Interviewer: How does an antibody grip a largely helical surface where charged and polar side chains surround a few hydrophobic ones? That is the problem at this site on SdpR, a transcriptional repressor from Clostridia.

The target sequence is: MDLMQVIKALADETRIRMINILRGGDLCVCELETILNINQSNASRHLVKLTNADILKFYKVAKYVYYKINQDALSEFPFLKDIIEKETAKLKMCLADNERLAKYRNSGLSCDDLKVGKSCFK

The starting antibody Fv is: VH: QVELVQSGAEVKKPGESLKISCKGSGYTEDLPLIGWVRQAPGKGLEWMGIIYSVESDTRYSPSFQGQVTISADKSISTAYLQWSSLKASDTAMYYCARLPYIYGDGEQQYWGQGTLVTVSS VL: DIALTQPASVSGSPGQSITISCTGTSSEIGKKMYISWYQQHPGKAPKLMIYEVNKRASGVSNRFSGSKSGNTASLTISGLQAEDEADYYCSSSSGGKSGPVFGGGTKLTVL

Modelled complex:
């Protein structure tokens, strides 16, 4: 894990938003796209940058790829833990994303539902 | 320290209007997620609905859709529950609450002290 | 439209273990990670005891534990004490219909 690679991966609004909503639990790509209101190619590009910096890991369950915060990165770089757990929660854009995440979780929808076009958003 | 402080008890007659409040303070976050819960005398807890104050989006339980109005004033961190015409069956304890749905850790939960609403002839 | 079913009452003697059940559908319980348990003493606001099926809220005794099997969530209280006498509610999110739902509540009596 390279410090400069981590810093460069954090230097983007979309990637900060991704890290913020992943703080509370793992999400599939569809969930990230829907909550952040970004398309698949945009999401994929940013997720690759975060995984290449070892900030995120991913795994597959059935047909869905899930992303999670890499806890080893938080242990190696304590400042990264402060950013993810404290500083992102203060940003207005991340507060809006946190409400969207809560609305999604309160909806009871799943990745299967999102794939068939169901939504809990206006 | 985070607190949810509700307006005081109300004694009303059927047909009267009412608006009760839930003021939040002590947040480290800009805007809390506040929902409303009803408890009729001797009965269980009933979810009424929630306002997502950043997006100004209100979601109601089906049993309460069209029966009450949930609103908020973000400038004073206050949520409201409102009736245009009270019924005797609206007699209940009303709680505002922030429940554990964000971030998956659930440690962040808060309940107001409750507002008792009594509707009688 | 879907209620979480709890027994109306349960009882136990001091020192015993008791379990309170909360049964729903697969979409309400079986597939859900956001299942909570609340304790309510008379005249008081509810208190969160268990969140995310089996996680204890801060300050809650390790005598309280949560679990899920199939479409049933369970709250277990070991080493029952007089102060545990209260009403207990389970809660889960519902599939986009009303947000969170509560079970009907269970009165725990300590004999």
């Amino acid at each position: 894990m390279d410090l400069m690679q981590v810093i460069k991966a954090l230097a983007d609004e979309t990637r900060i938003r991704m890290i913020n909503i992943l703080r509370g639990g793992d999400l599939c790509v569809c969930e990230l796209e829907t909550i952040l209101n970004i398309n698949q190619s945009n999401a994929s590009r940013h997720l690759v940058k975060l995984t290449n910096a070892d900030i995120l890991k991913f795994y597959k369950v059935a047909k869905y790829v899930y992303y999670k915060i890499n806890q080893d990165a938080l242990s190696e770089f304590p400042f990264l833990k402060d950013i993810i757990e404290k500083e992102t929660a203060k940003l207005k854009m991340c507060l809006a994303d946190n409400e969207r995440l809560a609305k999604y979780r309160n909806s009871g929808l799943s990745c299967d539902d999102l794939k068939v076009g169901k939504s809990c958003f206006k | 320290q985070v607190e949810l402080v509700q307006s005081g008890a109300e004694v009303k007659k059927p047909g009267e209007s009412l608006k009760i409040s839930c003021k939040g303070s002590g947040y480290t976050e800009d805007l809390p997620l506040i929902g409303w819960v009803r408890q009729a005398p001797g009965k269980g807890l009933e979810w009424m609905g929630i306002i997502y104050s950043v997006e100004s989006d209100t979601r109601y339980s089906p049993s309460f859709q069209g029966q009450v109005t949930i609103s908020a004033d973000k400038s004073i961190s206050t949520a409201y529950l409102q009736w245009s015409s009270l019924k005797a069956s609206d007699t209940a304890m009303y709680y505002c609450a922030r429940l554990p749905y964000i971030y998956g850790d659930g440690e962040q939960q808060y309940w107001g002290q409750g507002t008792l609403v009594t509707v009688s002839s | 439209d879907i209620a979480l079913t709890q027994p109306a009452s349960v009882s136990g003697s001091p020192g015993q273990s008791i379990t309170i059940s909360c049964t729903g559908t697969s979409s309400e319980i079986g597939k859900k990670m956001y299942i909570s348990w609340y304790q309510q003493h008379p005249g008081k606001a509810p208190k969160l005891m268990i969140y995310e099926v089996n996680k204890r809220a801060s300050g809650v005794s390790n005598r309280f534990s949560g679990s899920k099997s199939g479409n049933t969530a369970s709250l277990t209280i070991s080493g029952l004490q007089a102060e545990d006498e209260a009403d207990y509610y389970c809660s889960s999110s519902s599939g986009g219909k009303s947000g969170p739902v509560f079970g009907g509540g269970t009165k725990l009596t300590v004999l």

Designer: Every structure and binding effect here is computed, not measured. H: and L: mark the antibody's heavy and light chains, and unprefixed residues are the target's. Numbering is sequential along each chain.

Interviewer: Each variant faces the incumbent, the best design so far. Does H:Asp57Gln damage binding?

Designer: It does; predicted binding suffers badly. In CDR-H2, the aspartate forms salt bridges with Lys103 and Lys122, whereas the variant has no reliable bound structure. Glutamine is polar but neutral, so the missing charge probably matters.

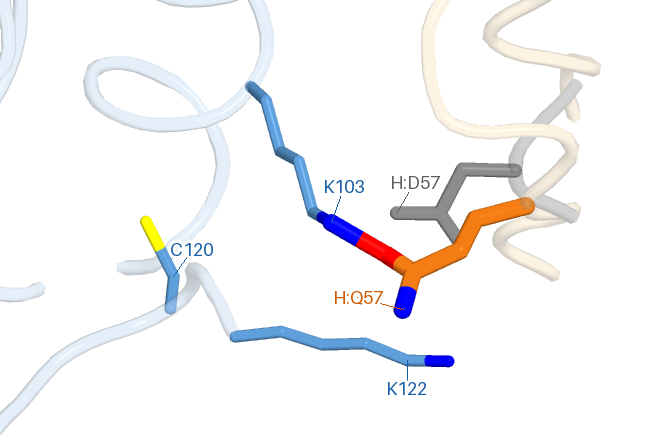
H:Asp57Gln beside Lys103, Cys120 and Lys122, with the old side chain gray, the new one orange and target residues blue. The close-ups each come from a single predicted structure, whose polar contacts are dashed; the description keeps to bonds found in a majority of the models.

Interviewer: Does L:Gly99Ile bring about stronger binding?

Designer: No, modelled binding weakens sharply. This CDR-L3 glycine only grazes Asn106, yet with isoleucine the antibody's placement becomes uncertain. Branching close to the backbone may suit the loop poorly.

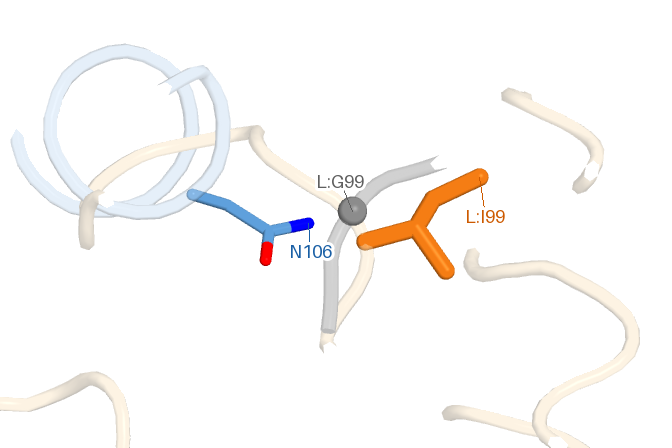
L:Gly99Ile near Asn106, overlaid on the earlier pose.

Interviewer: Can H:Ser53Lys/H:Val54Arg/H:Ile102Asn be regarded as beneficial?

Designer: No, it is predicted to be highly detrimental. H:Ser53 and H:Val54 hydrogen-bond to Glu99 through their backbones, the valine rests against Ala96 and Glu99, and H:Ile102 in CDR-H3 brushes Ala102. Positive charges near a glutamate look attractive, but no convincing complex emerges, and the blame cannot be divided.

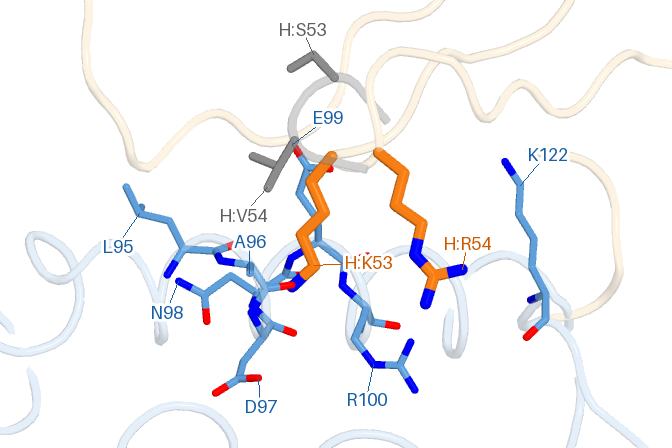
H:Ser53Lys/H:Val54Arg near Ala96, Glu99 and Arg100, overlaid on the earlier pose.

Interviewer: If the incumbent acquires H:Asp57Tyr/H:Tyr103Arg/L:Gly96Ala, which way would binding move?

Designer: Steeply downward, by prediction. The original residues supply the lysine salt bridges, tyrosine packing against Arg23 and Asn98, and a backbone hydrogen bond to Ser107. The variant's contacts are uncertain. Losing the aspartate might suffice, though an arginine near Arg23 could also be repelled.

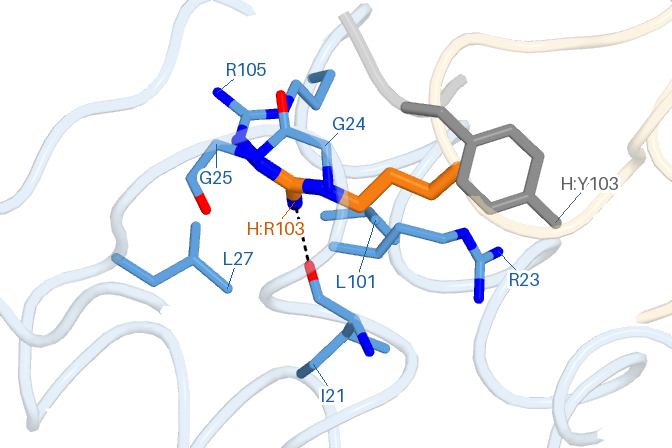
H:Tyr103Arg with Arg23, Gly24, Leu101 and Arg105.

Interviewer: If we swap in L:Ser93Leu, does the antibody hold on any differently?

Designer: Not really; the computed hold is about the same. The serine skims Arg105, Asn106 and Gly108, while leucine leans on Arg105. There seems to be room without reward, so the starting design stays.

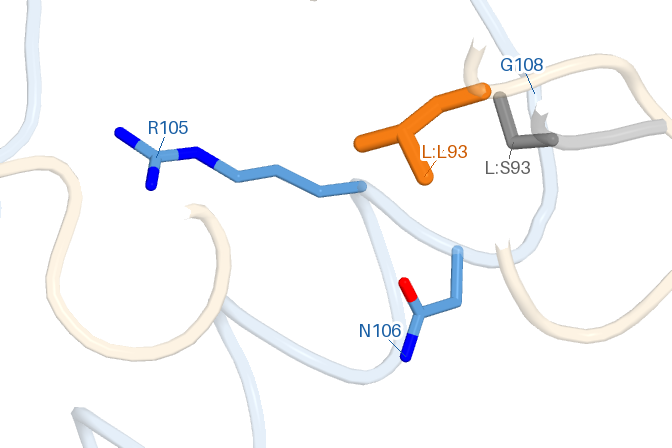
L:Ser93Leu beside Arg105, Asn106 and Gly108.

Interviewer: Assess whether H:Tyr52Arg damages binding.

Designer: It does; expected binding suffers severely. The tyrosine lies across Glu99, Ala102 and Lys103 and hydrogen-bonds to Asn106. Arginine yields no dependable pose, plausibly because it removes the ring and brings positive charge toward Lys103.

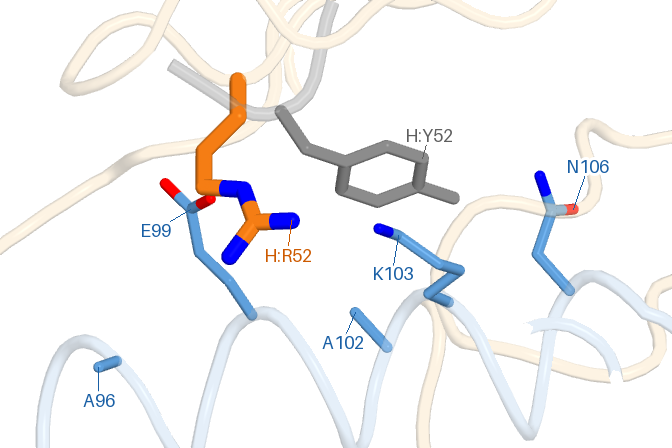
H:Tyr52Arg near Glu99, Ala102, Lys103 and Asn106, overlaid on the earlier pose.

Interviewer: Does H:Ser53Tyr make binding stronger than the incumbent's?

Designer: No, predicted binding weakens greatly. The serine's backbone bonds to Glu99, and with tyrosine the complex cannot be placed confidently. Both variants that enlarge this residue fare poorly, suggesting that the loop needs something small here.

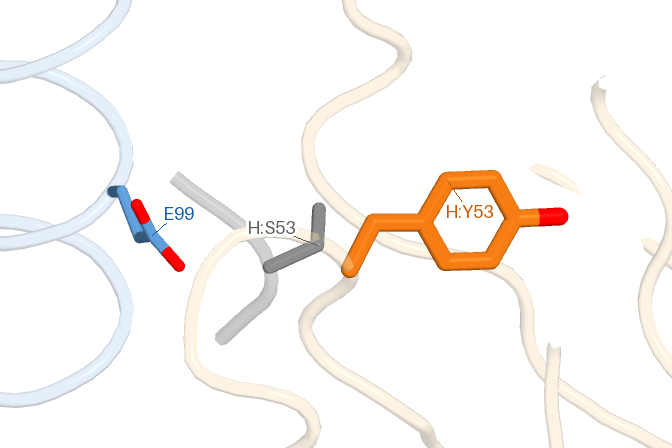
H:Ser53Tyr beside Glu99.

Interviewer: Can L:Ser94His be considered beneficial?

Designer: No, it is computed to be about neutral, and is not kept. Light contact with Asn106, Ser107 and Gly108 becomes light contact with Arg105 and Asn106. Elsewhere, L:Tyr34 gains a hydrogen bond to the Gly24 backbone while L:Lys32 loses one to Gly108, perhaps an even trade.

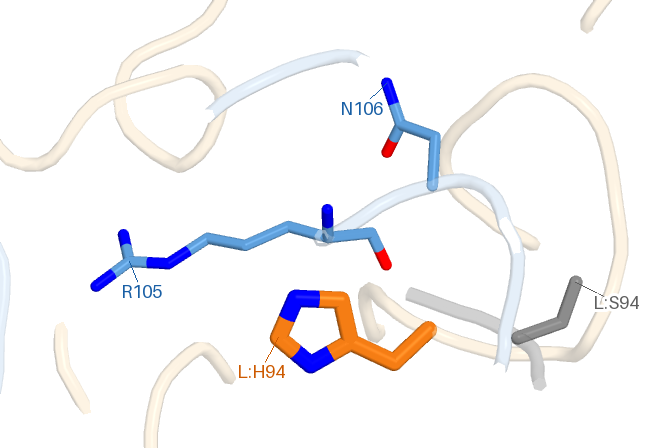
L:Ser94His near Arg105 and Asn106, with the old binder overlaid on the new pose.

Interviewer: Suppose the incumbent acquires L:Lys97Gly. Where would binding go?

Designer: Upward, the prediction says, making this the new incumbent. The lysine has no lasting contact, while glycine brushes Lys103, Asn106 and Ser107. H:Tyr101 now packs against Asn98 and Glu99, and H:Ile102 against Arg23, although L:Lys32, L:Tyr34 and L:Gly96 lose hydrogen bonds. Glycine may let the antibody settle differently.

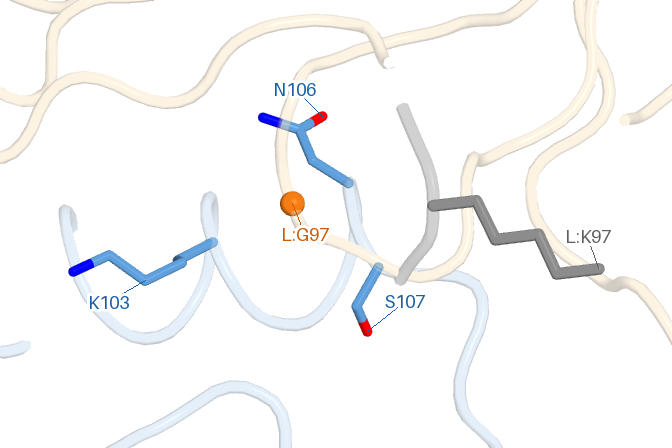
L:Lys97Gly near Lys103, Asn106 and Ser107, with the old binder overlaid on the new pose.

Interviewer: With H:Leu31Tyr/H:Ile102Gln/L:Ser93Pro swapped in, does the hold change?

Designer: Yes, it is predicted to hold better, and all three carry forward. H:Tyr31 in CDR-H1 reaches Leu95, where leucine makes no steady contact. H:Gln102 keeps the isoleucine's packing against Arg23, Gly24 and Leu101, adds Ile21, and hydrogen-bonds to Asn98 and the backbones of Asn20 and Gly24. Proline shifts its position's packing from Asn106 to Gly108, and H:Asp105 gains a salt bridge with Arg23. No single replacement can claim the credit.

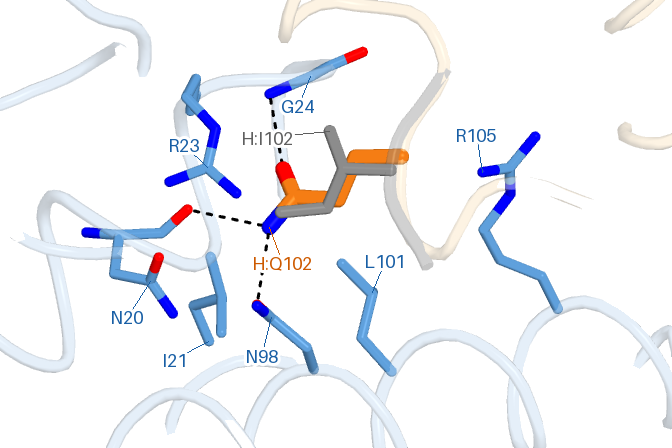
H:Ile102Gln among Asn20, Ile21, Arg23, Gly24, Asn98 and Leu101.

Interviewer: Assess whether H:Val54Tyr harms binding.

Designer: It doesn't; modelled binding improves, and the variant becomes the incumbent. Tyrosine preserves the valine's contacts with Ala96 and Glu99 and extends to Leu95, while H:Asp57 gains packing against Lys103. Covering more hydrophobic surface plausibly outweighs the contacts lost between H:Tyr101 and Glu99, H:Gln102 and Asn98, and H:Asp105 and Arg23.

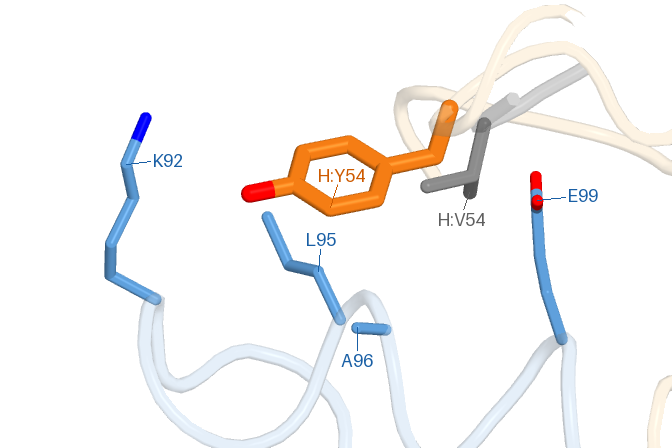
H:Val54Tyr beside Lys92, Leu95, Ala96 and Glu99.

Interviewer: Does L:Gly97Asn produce stronger binding?

Designer: No, computed binding is far weaker. Glycine's glancing contacts give way to a hydrogen bond with the Cys120 backbone, which doesn't explain the drop. Since glycine beats both lysine and asparagine, its smallness or backbone freedom may be what counts.

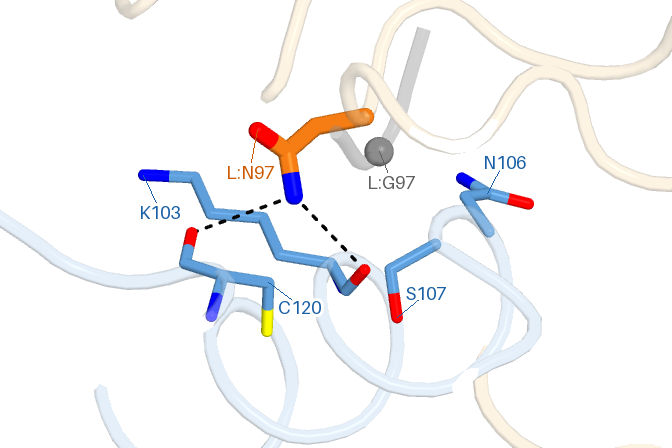
L:Gly97Asn with Lys103, Asn106, Ser107 and Cys120.

Interviewer: Can H:Tyr31Ser be regarded as helpful?

Designer: No, it is predicted to be detrimental. Serine loses the ring's contact with Leu95, and H:Asp57 stops packing against Lys103. Gains elsewhere, including a salt bridge from H:Glu55 to Arg100, apparently fail to compensate. The tyrosine stays, and covering Leu95 again looks valuable.

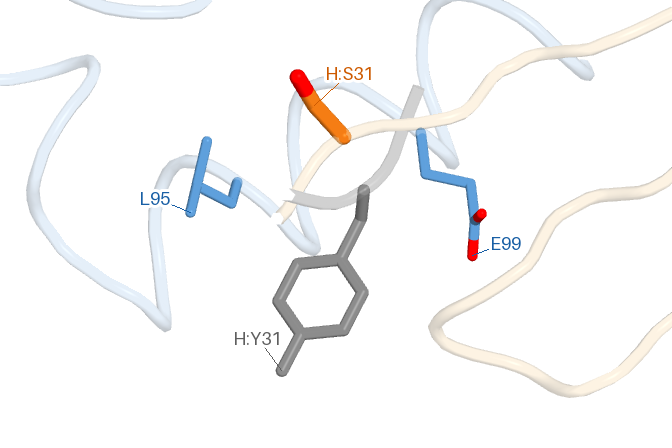
H:Tyr31Ser near Leu95 and Glu99.

Interviewer: Were the incumbent to acquire H:Gln102Tyr, where would binding move?

Designer: Probably nowhere; the prediction stays flat, so glutamine remains. Tyrosine still packs against Arg23 and Gly24 but leaves Leu101, and trades the hydrogen bonds to Asn20 and Gly24 for one to Arg23. H:Tyr101 also regains Glu99. The two arrangements seem comparable.

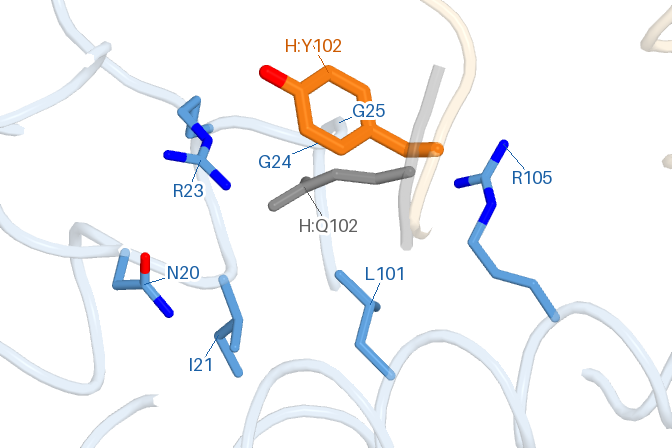
H:Gln102Tyr among Asn20, Arg23, Gly24 and Leu101.

Interviewer: If we swap in L:Gly99His, is the grip any different?

Designer: Yes, the modelled grip is better, and histidine is kept. Like glycine, it only grazes Asn106. However, L:Lys32 regains its bond to the Gly108 backbone, L:Pro93 packs against Asn106, and L:Ser94 pairs backbones with Asn106. The benefit is probably indirect, through loop shape. Isoleucine's poor result may reflect its branching or the earlier sequence around it.

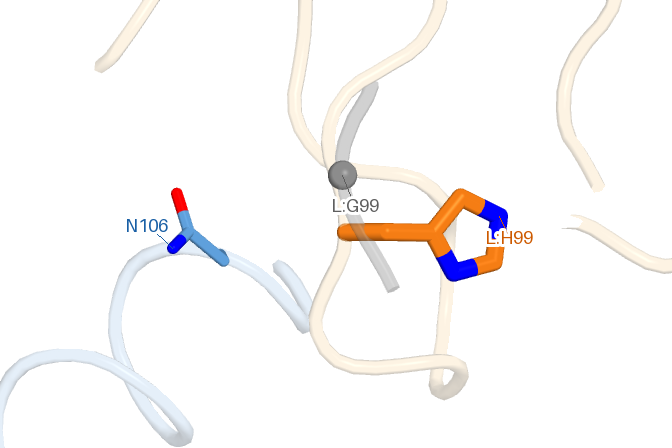
L:Gly99His beside Asn106.

Interviewer: Which design is best overall?

Designer: The one carrying H:Leu31Tyr/H:Val54Tyr/H:Ile102Gln/L:Ser93Pro/L:Lys97Gly/L:Gly99His. It is predicted to bind far better than the start, with a confidently modelled interface.

Its sequence is: VH: QVELVQSGAEVKKPGESLKISCKGSGYTEDYPLIGWVRQAPGKGLEWMGIIYSYESDTRYSPSFQGQVTISADKSISTAYLQWSSLKASDTAMYYCARLPYQYGDGEQQYWGQGTLVTVSS VL: DIALTQPASVSGSPGQSITISCTGTSSEIGKKMYISWYQQHPGKAPKLMIYEVNKRASGVSNRFSGSKSGNTASLTISGLQAEDEADYYCSSPSGGGSHPVFGGGTKLTVL

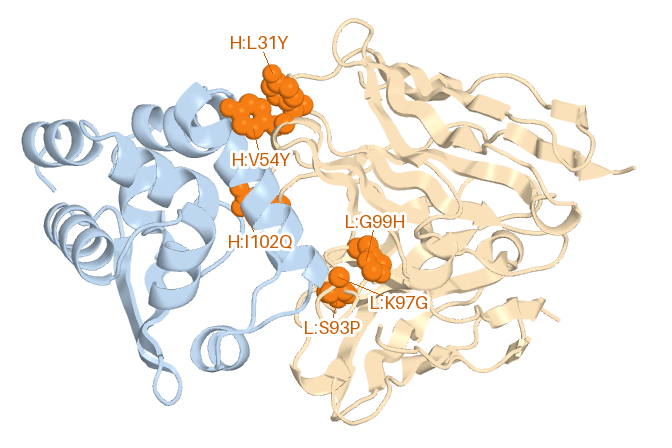
The whole final complex, with the target pale blue, the binder pale orange and side chains that differ from the start as orange spheres.

Interviewer: What does this target want from a binder?

Designer: The predictions favor a CDR-H2 fitted to the helix around Glu99 and Lys103, with the ring of H:Tyr52, a small H:Ser53 and a negative H:Asp57. They favor aromatic cover for Leu95 from H:Tyr31 and H:Tyr54. Near Arg23 and Gly24, they accept a side chain that both packs and hydrogen-bonds, either H:Gln102 or tyrosine. In CDR-L3 they prefer L:Gly97 and L:His99, apparently for how the loop sits along Asn106 to Gly108.

They argue against neutralizing H:Asp57, enlarging H:Ser53, replacing H:Tyr52 with arginine, shrinking H:Tyr31, putting lysine or asparagine in place of L:Gly97, or using isoleucine where L:His99 sits.